Mutating a nanobody against Immunity protein 50

The starting design is a 125-residue nanobody that sits against the strands of Immunity protein 50, gripping them with CDR2 and CDR3.

Target: MRITLTALHSDPSSALWVDFRCAFGEGRGQWLGAPPQVAQEHEVELSLEDEFRWQHNLWASAGPEPQMTRDKDGLHITGQLLQVDEDGGAALAIGASIILLSVQGCTRPLPGFISLLARQVSLQPLAL

Starting nanobody: QVQLVESGGGSVQAGGSLRLSCVASGDISSFAVMGWFRQAPGKEREGVAALIIGLGLTYYADSVKGRFTVSLDNAKNTVYLQMNSLKPEDTALYYCAAKDPSSYVDIDPLVFQYWGQGTQVTVSA

Modelled complex:
């Protein structure tokens, strides 16, 4: 996923968090690469390490358009949930990207549009 | 070291079919994704199809949906691309690629670590 960095944030644990813009809106995540600079463009792998639970932090959505927003609570994503395995392994499509998730308790027919709130977000920059 | 070897390329008339094979030297169940890419002369390499190994989920470019099918034979350590209803626009060098374990999947060439040498597909009008 291509992103443009818009802000850098250090926390007391020395973890680097970044704000970014992408094709679907805006996000925030922990940066897993060498320290970057604001305004840099990067190709990244987005990871959501949260345990998603139906009706808790993952819900049905009406809109077909992929969206990403950030606020004080975390990262909000709207996308298409393609499949959930018996073990809770799941695939979320956002544009051309697929993010593998852990999902419990999903009872809706799939594929279907969902929104989620993620708080364990990381960005792995790709070496060019 | 992982090695990928494509085969099954060739020349065919429009409307014809070909089946590409990709044999991996390592256990393909250890990859997150295996995919097929193509590059026509003077164009950028593009994603054609992908298979998410753990979920058995398939992904196709819009230009090949309904015509191409990706499949897996674990016993033979092989991924296939069945190409039906071939068009002159499908003429390209076709690559097999594989991705190490990850929670992120894309048909972008940049996210794949392992590449085959390519097999040529030529479709005559």
């Amino acid at each position: 996923m291509r992103i443009t960095l818009t802000a850098l944030h250090s926390d007391p644990s020395s973890a680097l968090w970044v704000d970014f813009r992408c094709a679907f809106g805006e996000g925030r995540g922990q940066w897993l690469g060498a320290p970057p600079q604001v305004a840099q463009e990067h190709e990244v792998e987005l990871s959501l390490e949260d345990e998603f639970r139906w009706q808790h932090n993952l819900w049905a959505s009406a809109g077909p358009e992929p969206q990403m927003t950030r606020d004080k609570d975390g990262l909000h994503i709207t996308g298409q949930l393609l499949q959930v395995d018996e073990d809770g392994g799941a695939a979320l499509a956002i544009g051309a990207s697929i993010i593998l998730l852990s999902v419990q308790g999903c009872t809706r027919p799939l594929p279907g549009f969902i929104s989620l709130l993620a708080r364990q977000v990381s960005l792995q920059p790709l070496a060019l | 070291q992982v090695q990928l070897v494509e085969s099954g390329g060739g020349s065919v008339q429009a409307g014809g079919s070909l089946r590409l094979s990709c044999v991996a030297s390592g256990d393909i169940s250890s990859f997150a994704v295996m995919g097929w890419f193509r590059q026509a002369p003077g164009k950028e390499r593009e994603g054609v199809a992908a298979l998410i190994i753990g979920l058995g989920l398939t992904y196709y470019a819009d230009s090949v949906k309904g015509r191409f099918t990706v499949s897996l034979d674990n016993a033979k350590n092989t991924v296939y691309l069945q190409m039906n209803s071939l068009k002159p626009e499908d003429t390209a060098l076709y690559y097999c690629a594989a991705k190490d374990p990850s929670s992120y999947v894309d048909i972008d060439p940049l996210v794949f670590q392992y590449w085959g040498q390519g097999t040529q597909v030529t479709v005559s009008a």

Numbering runs sequentially along each chain, without an antibody scheme. In CDR3, Ser103 and Val105 pair backbone to backbone with target Leu100 and Ile98, while Lys99 forms a salt bridge with target Glu45. In CDR2, Ile52, Leu55, Leu57 and Tyr59 cover a largely hydrophobic patch. All structures and binding effects here come from computation rather than experiment. Each step mutates the incumbent, the best nanobody so far.

1. Q: What does Tyr104Val do in CDR3? A: It is predicted to be strongly deleterious. Tyrosine hydrogen-bonds to target Ser97 and the Met1 backbone and lies against Glu45 and Leu46. The variant cannot be placed reliably, probably because valine lacks both the reach and the hydroxyl.

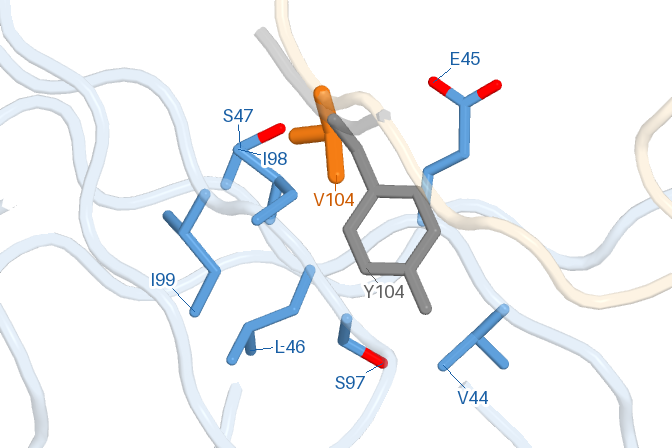
Tyr104Val, with the old side chain gray, the new one orange and target residues, including Glu45, Leu46 and Ser97, blue. These views use one predicted model apiece and draw its polar contacts as dashes; a bond that most other predictions lack is treated as absent in the text.

2. Q: How do Ser103Tyr and Ile107Val fare in CDR3? A: They underperform badly in silico. Ser103 hydrogen-bonds to target Ser47, and Ile107 grazes target Ala96. With no dependable model of the mutant complex, neither mutation can be singled out.

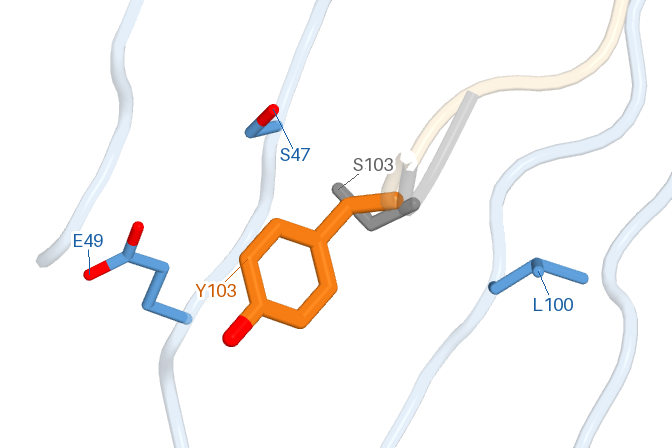
Ser103Tyr beside target Ser47, Glu49 and Leu100.

3. Q: What about Tyr59Glu in CDR2 with Ser103Gln? A: The pair is expected to hurt greatly. A charge replaces the ring resting on target Ile98, and the serine bonded to target Ser47 disappears. Either could matter, and the variant's placement is uncertain.

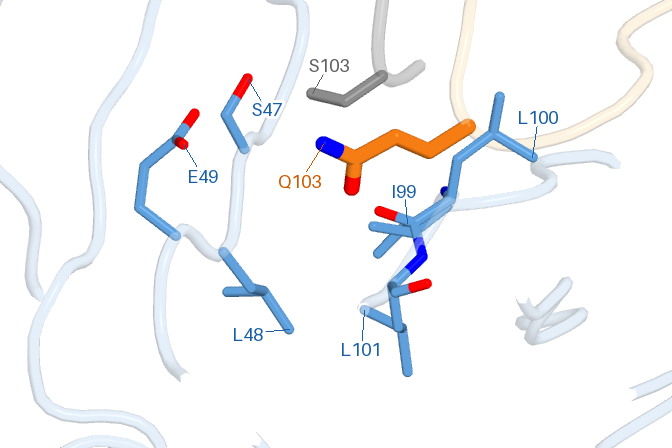
Ser103Gln, overlaid on the incumbent's pose, near target Ser47, Glu49 and Leu100.

4. Q: What follows from Val111Ile in CDR3? A: It is predicted to be beneficial and becomes the incumbent. Valine scarcely reaches target Glu45 and Leu126, whereas isoleucine settles against Leu126. The extra carbon plausibly fills a gap, although binder Val105 loses contact with target Leu100.

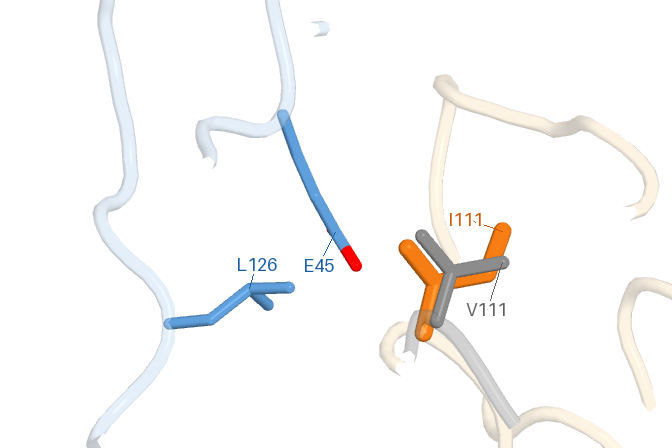
Val111Ile beside target Glu45 and Leu126.

5. Q: How does Leu110Met fare next door? A: It is predicted to be neutral, so leucine stays. In the incumbent, leucine rests on target Leu128, while methionine meets Leu126 instead, apparently an even hydrophobic trade.

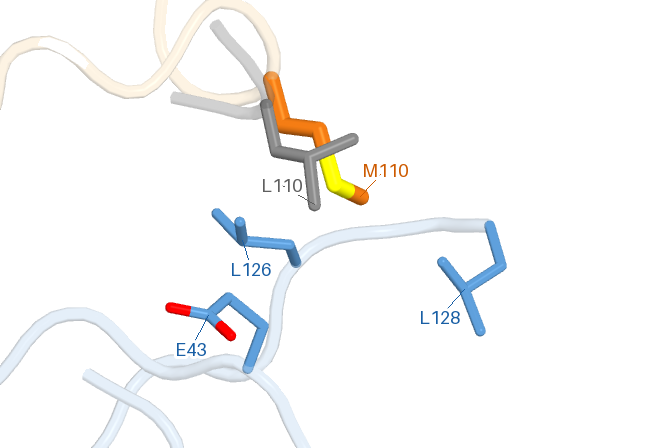
Leu110Met near target Glu43, Leu126 and Leu128.

6. Q: What does Ser103Tyr do alone? A: It performs about equally in silico and is not kept. Tyrosine trades the hydrogen bond to target Ser47 for packing against Ser47 and Glu49. Backbone pairing survives, and binder Val105 regains target Leu100. This casts suspicion on Ile107Val in step 2, though the incumbent has since changed.

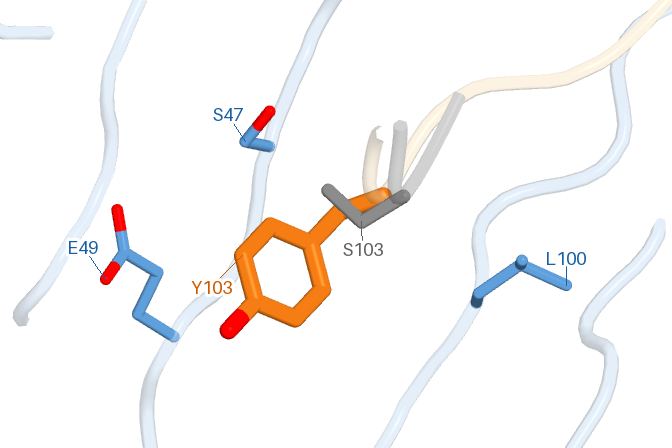
Ser103Tyr with target Ser47, Glu49 and Leu100.

7. Q: What is the effect of Leu55Ile in CDR2? A: Little change is expected, and the incumbent stands. Both residues bond through their backbone to target Gln83 and lean on Asp85. Isoleucine's added packing against target Gln83 and Ala90 brings no evident advantage.

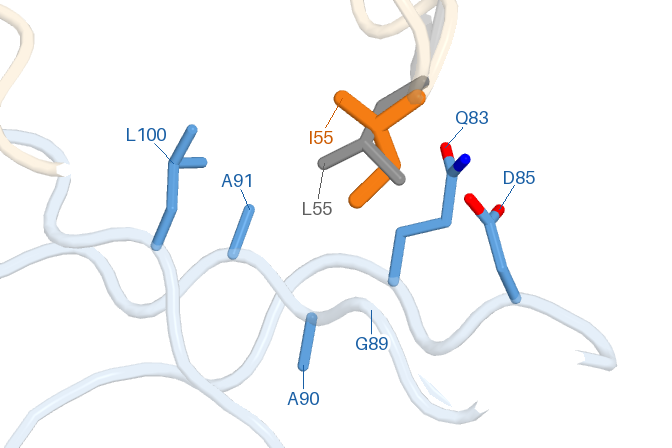
Leu55Ile near target Gln83, Asp85 and Ala90.

8. Q: How does Leu55Gln fare with Asp108Tyr in CDR3? A: The pair is predicted to destabilize the complex severely. Glutamine keeps the backbone bond but stops touching target Asp85. Tyrosine removes a negative charge near target Glu43, yet only brushes Ala96. Lost packing or misplaced bulk may outweigh that relief.

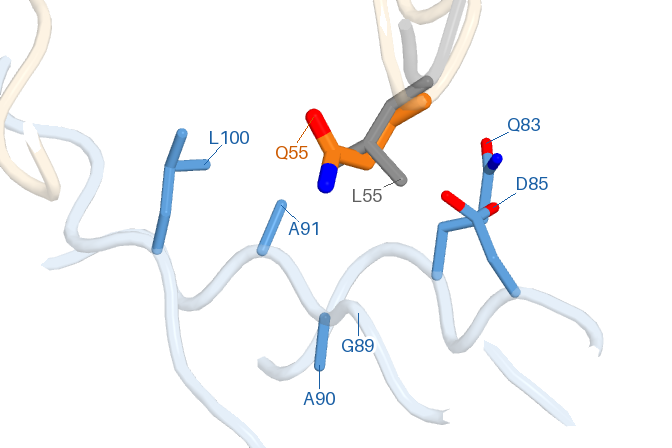
Leu55Gln near target Gln83, Asp85 and Ala91.

9. Q: What comes of Gly54Lys in CDR2 with Ser103Arg? A: The pair outperforms in silico, and both are carried forward. Where glycine has no stable contact, lysine forms a salt bridge with target Asp87. Arginine exchanges the bond to target Ser47 for a bridge with Glu49, retaining backbone pairing, and binder Val105 regains target Leu100. Matching the acidic surface probably helps, but the credit cannot be divided.

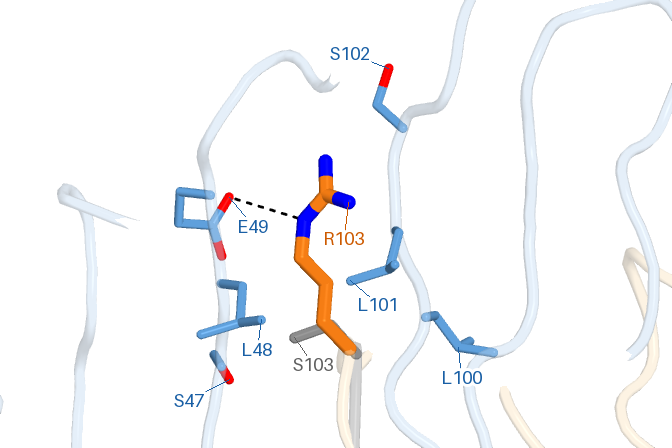
Ser103Arg beside target Ser47, Glu49 and Leu100.

10. Q: What about Ala32Asn in CDR1 with Ser102Ala in CDR3? A: They are expected to hurt badly. Neither residue at 32 engages the target consistently, while alanine at 102 loses serine's hydrogen bond to target Glu45 and merely skims Leu100. The missing hydroxyl is the likelier cause, and a new bridge from binder Lys54 to target Asp85 does not compensate.

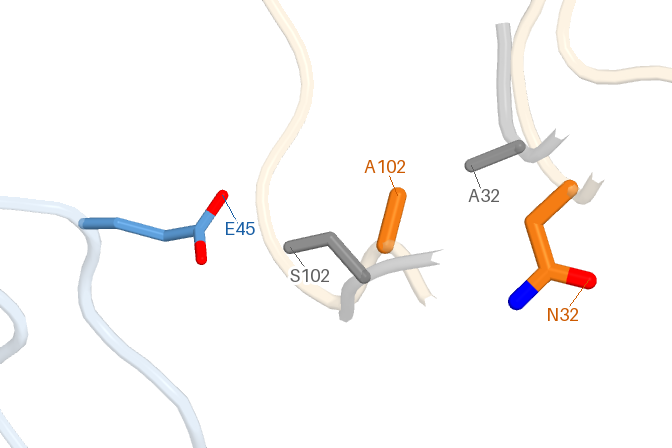
Ser102Ala and Ala32Asn with target Glu45.

11. Q: How does Lys99Arg fare in CDR3? A: It is predicted to be deleterious. Arginine preserves the salt bridge with target Glu45, but binder Ser102 loses its bond to that glutamate. The bulkier group may disturb their shared arrangement.

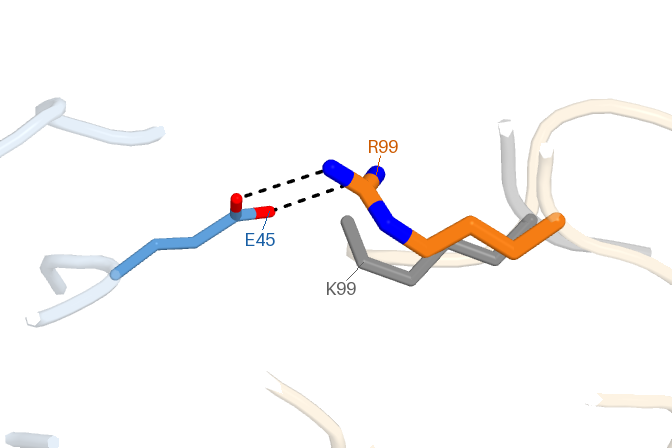
Lys99Arg beside target Glu45.

12. Q: What do Leu55Ile and Ile111Val do together? A: They underperform by a wide margin in silico. Position 55 loses its packing against target Asp85, Ala90 and Ala91, valine withdraws from target Glu45 and Leu126, and binder Lys54 loses target Asp87. Steps 4 and 7 point toward the reversion, although Ile55 also packs less well here.

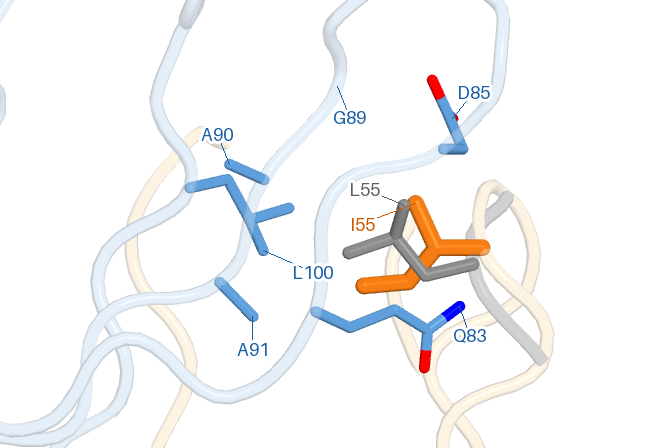
Leu55Ile near target Asp85, Ala90 and Ala91.

13. Q: What follows from Arg103Val with Asp108His? A: A large destabilization is predicted. Valine keeps the backbone pairing and touches target Ser47 but cannot bridge to Glu49, while histidine rests against Glu43. Binder Lys54 loses its bridge and Val105 its packing. These losses seem to outweigh new packing by binder Tyr104 and Asp106.

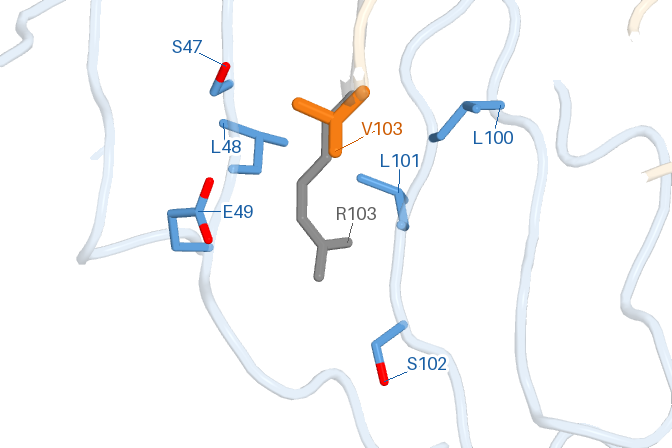
Arg103Val beside target Ser47, Glu49 and Leu100.

14. Q: What does Val105Ser do in CDR3? A: It is predicted to be highly deleterious. The backbone bond to target Ile98 persists, but contact with target Leu100 goes, as does binder Lys54's bridge. Because the Leu100 contact also disappears in some improved designs, the cause may instead be serine's polarity or its weaker preference for strands.

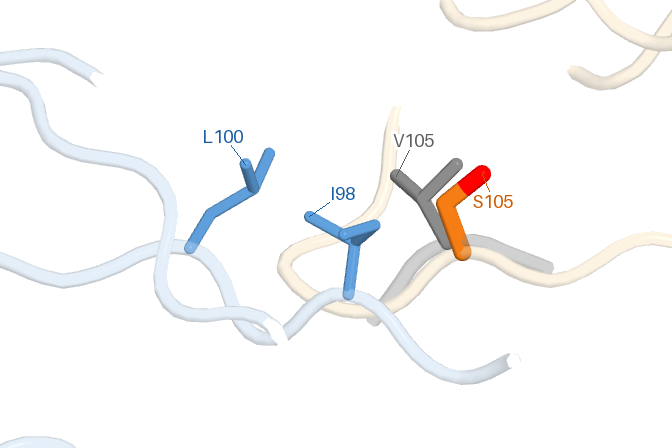
Val105Ser beside target Ile98 and Leu100.

15. Q: How does Phe31Ile in CDR1 fare with Asp108Asn? A: The pair is expected to help and joins the incumbent. Position 31 has no lasting target contact either way. Asparagine replaces repulsion from target Glu43 with a hydrogen bond, the likelier source of the gain, though it is not tested alone. Meanwhile, binder Leu55 and Val105 lose contact with target Ala91 and Leu100, respectively.

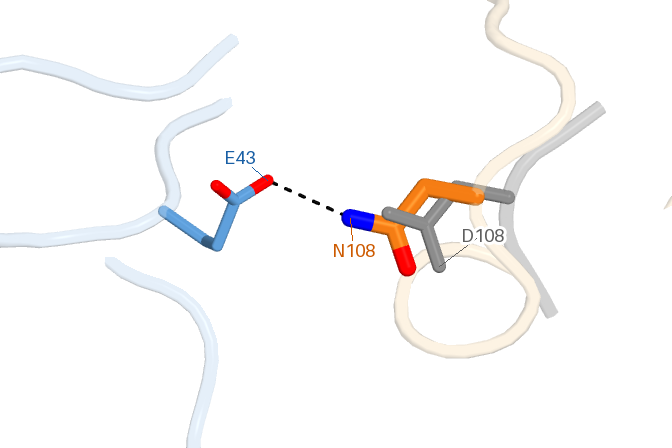
Asp108Asn beside target Glu43.

16. Q: What is the effect of Ile107Leu? A: It is predicted to stabilize the complex and is kept. Isoleucine grazes target Ala96, and leucine has no consistent target contact. However, binder Tyr59 now rests on Ala96 and hydrogen-bonds to its backbone, suggesting an indirect effect through loop arrangement.

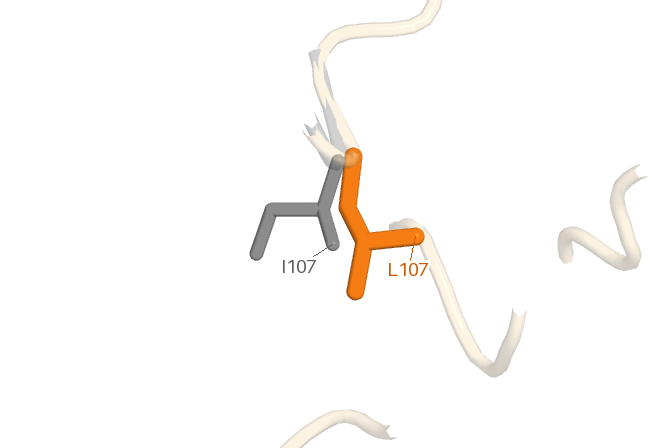
Ile107Leu, with no target residue near enough to draw.

17. Q: What comes of Leu57Asn in CDR2? A: It underperforms in silico. Leucine covers target Leu82, whereas asparagine shifts to Gln83. Binder Lys54 and Tyr59 also lose target Asp87 and Ala96, so removing this hydrophobic contact may unsettle the loop.

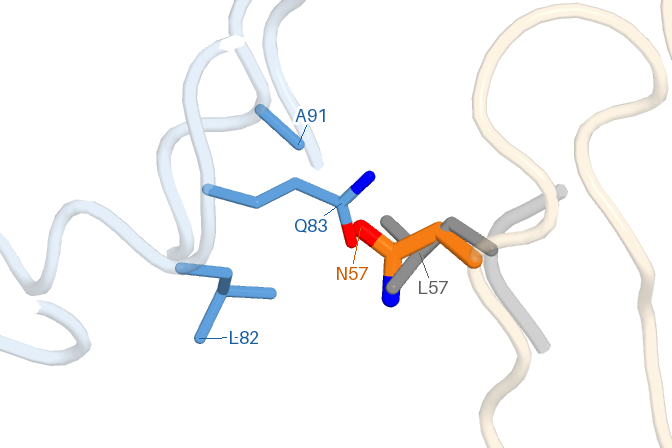
Leu57Asn near target Leu82, Gln83 and Ala91.

The best design is the incumbent from step 16, carrying Phe31Ile, Gly54Lys, Ser103Arg, Ile107Leu, Asp108Asn and Val111Ile. It far outperforms the start in silico, and its interface is modelled with confidence.

Final nanobody: QVQLVESGGGSVQAGGSLRLSCVASGDISSIAVMGWFRQAPGKEREGVAALIIKLGLTYYADSVKGRFTVSLDNAKNTVYLQMNSLKPEDTALYYCAAKDPSRYVDLNPLIFQYWGQGTQVTVSA

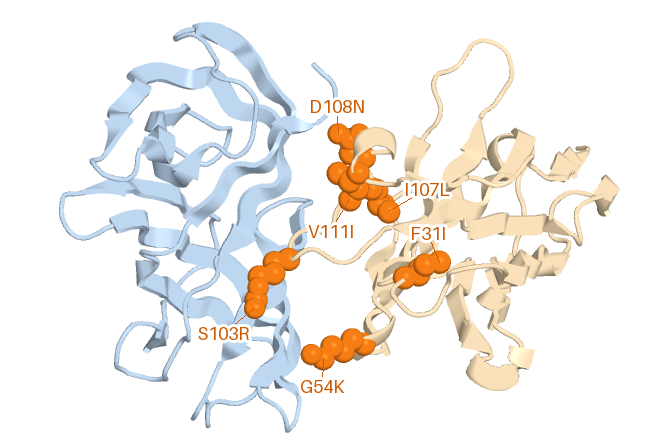
The final complex, with the target pale blue, the binder pale orange and side chains that differ from the start as orange spheres.

The predictions favor a binder whose CDR3 pairs its backbone with target Ile98 and Leu100, with tyrosine at 104 and valine at 105. Hydrophobic binder residues surround this core: Ile52 on target Ile98 and Leu100, Leu55 against Asp85, Leu57 on Leu82, and Leu110 and Ile111 on Leu126. Leucine at binder position 107 appears to help Tyr59 engage.

They also favor positive or hydrogen-bonding partners for the target's acids: binder Lys54 for Asp87, Arg103 for Glu49, Lys99 and Ser102 for Glu45, and Asn108 for Glu43. Apart from Lys99, the evidence for these comes from paired mutations. The predictions argue against shrinking binder residues 104 or 111, making 57 or 105 polar, enlarging Lys99 to arginine and, more tentatively, leaving a negative charge at 108.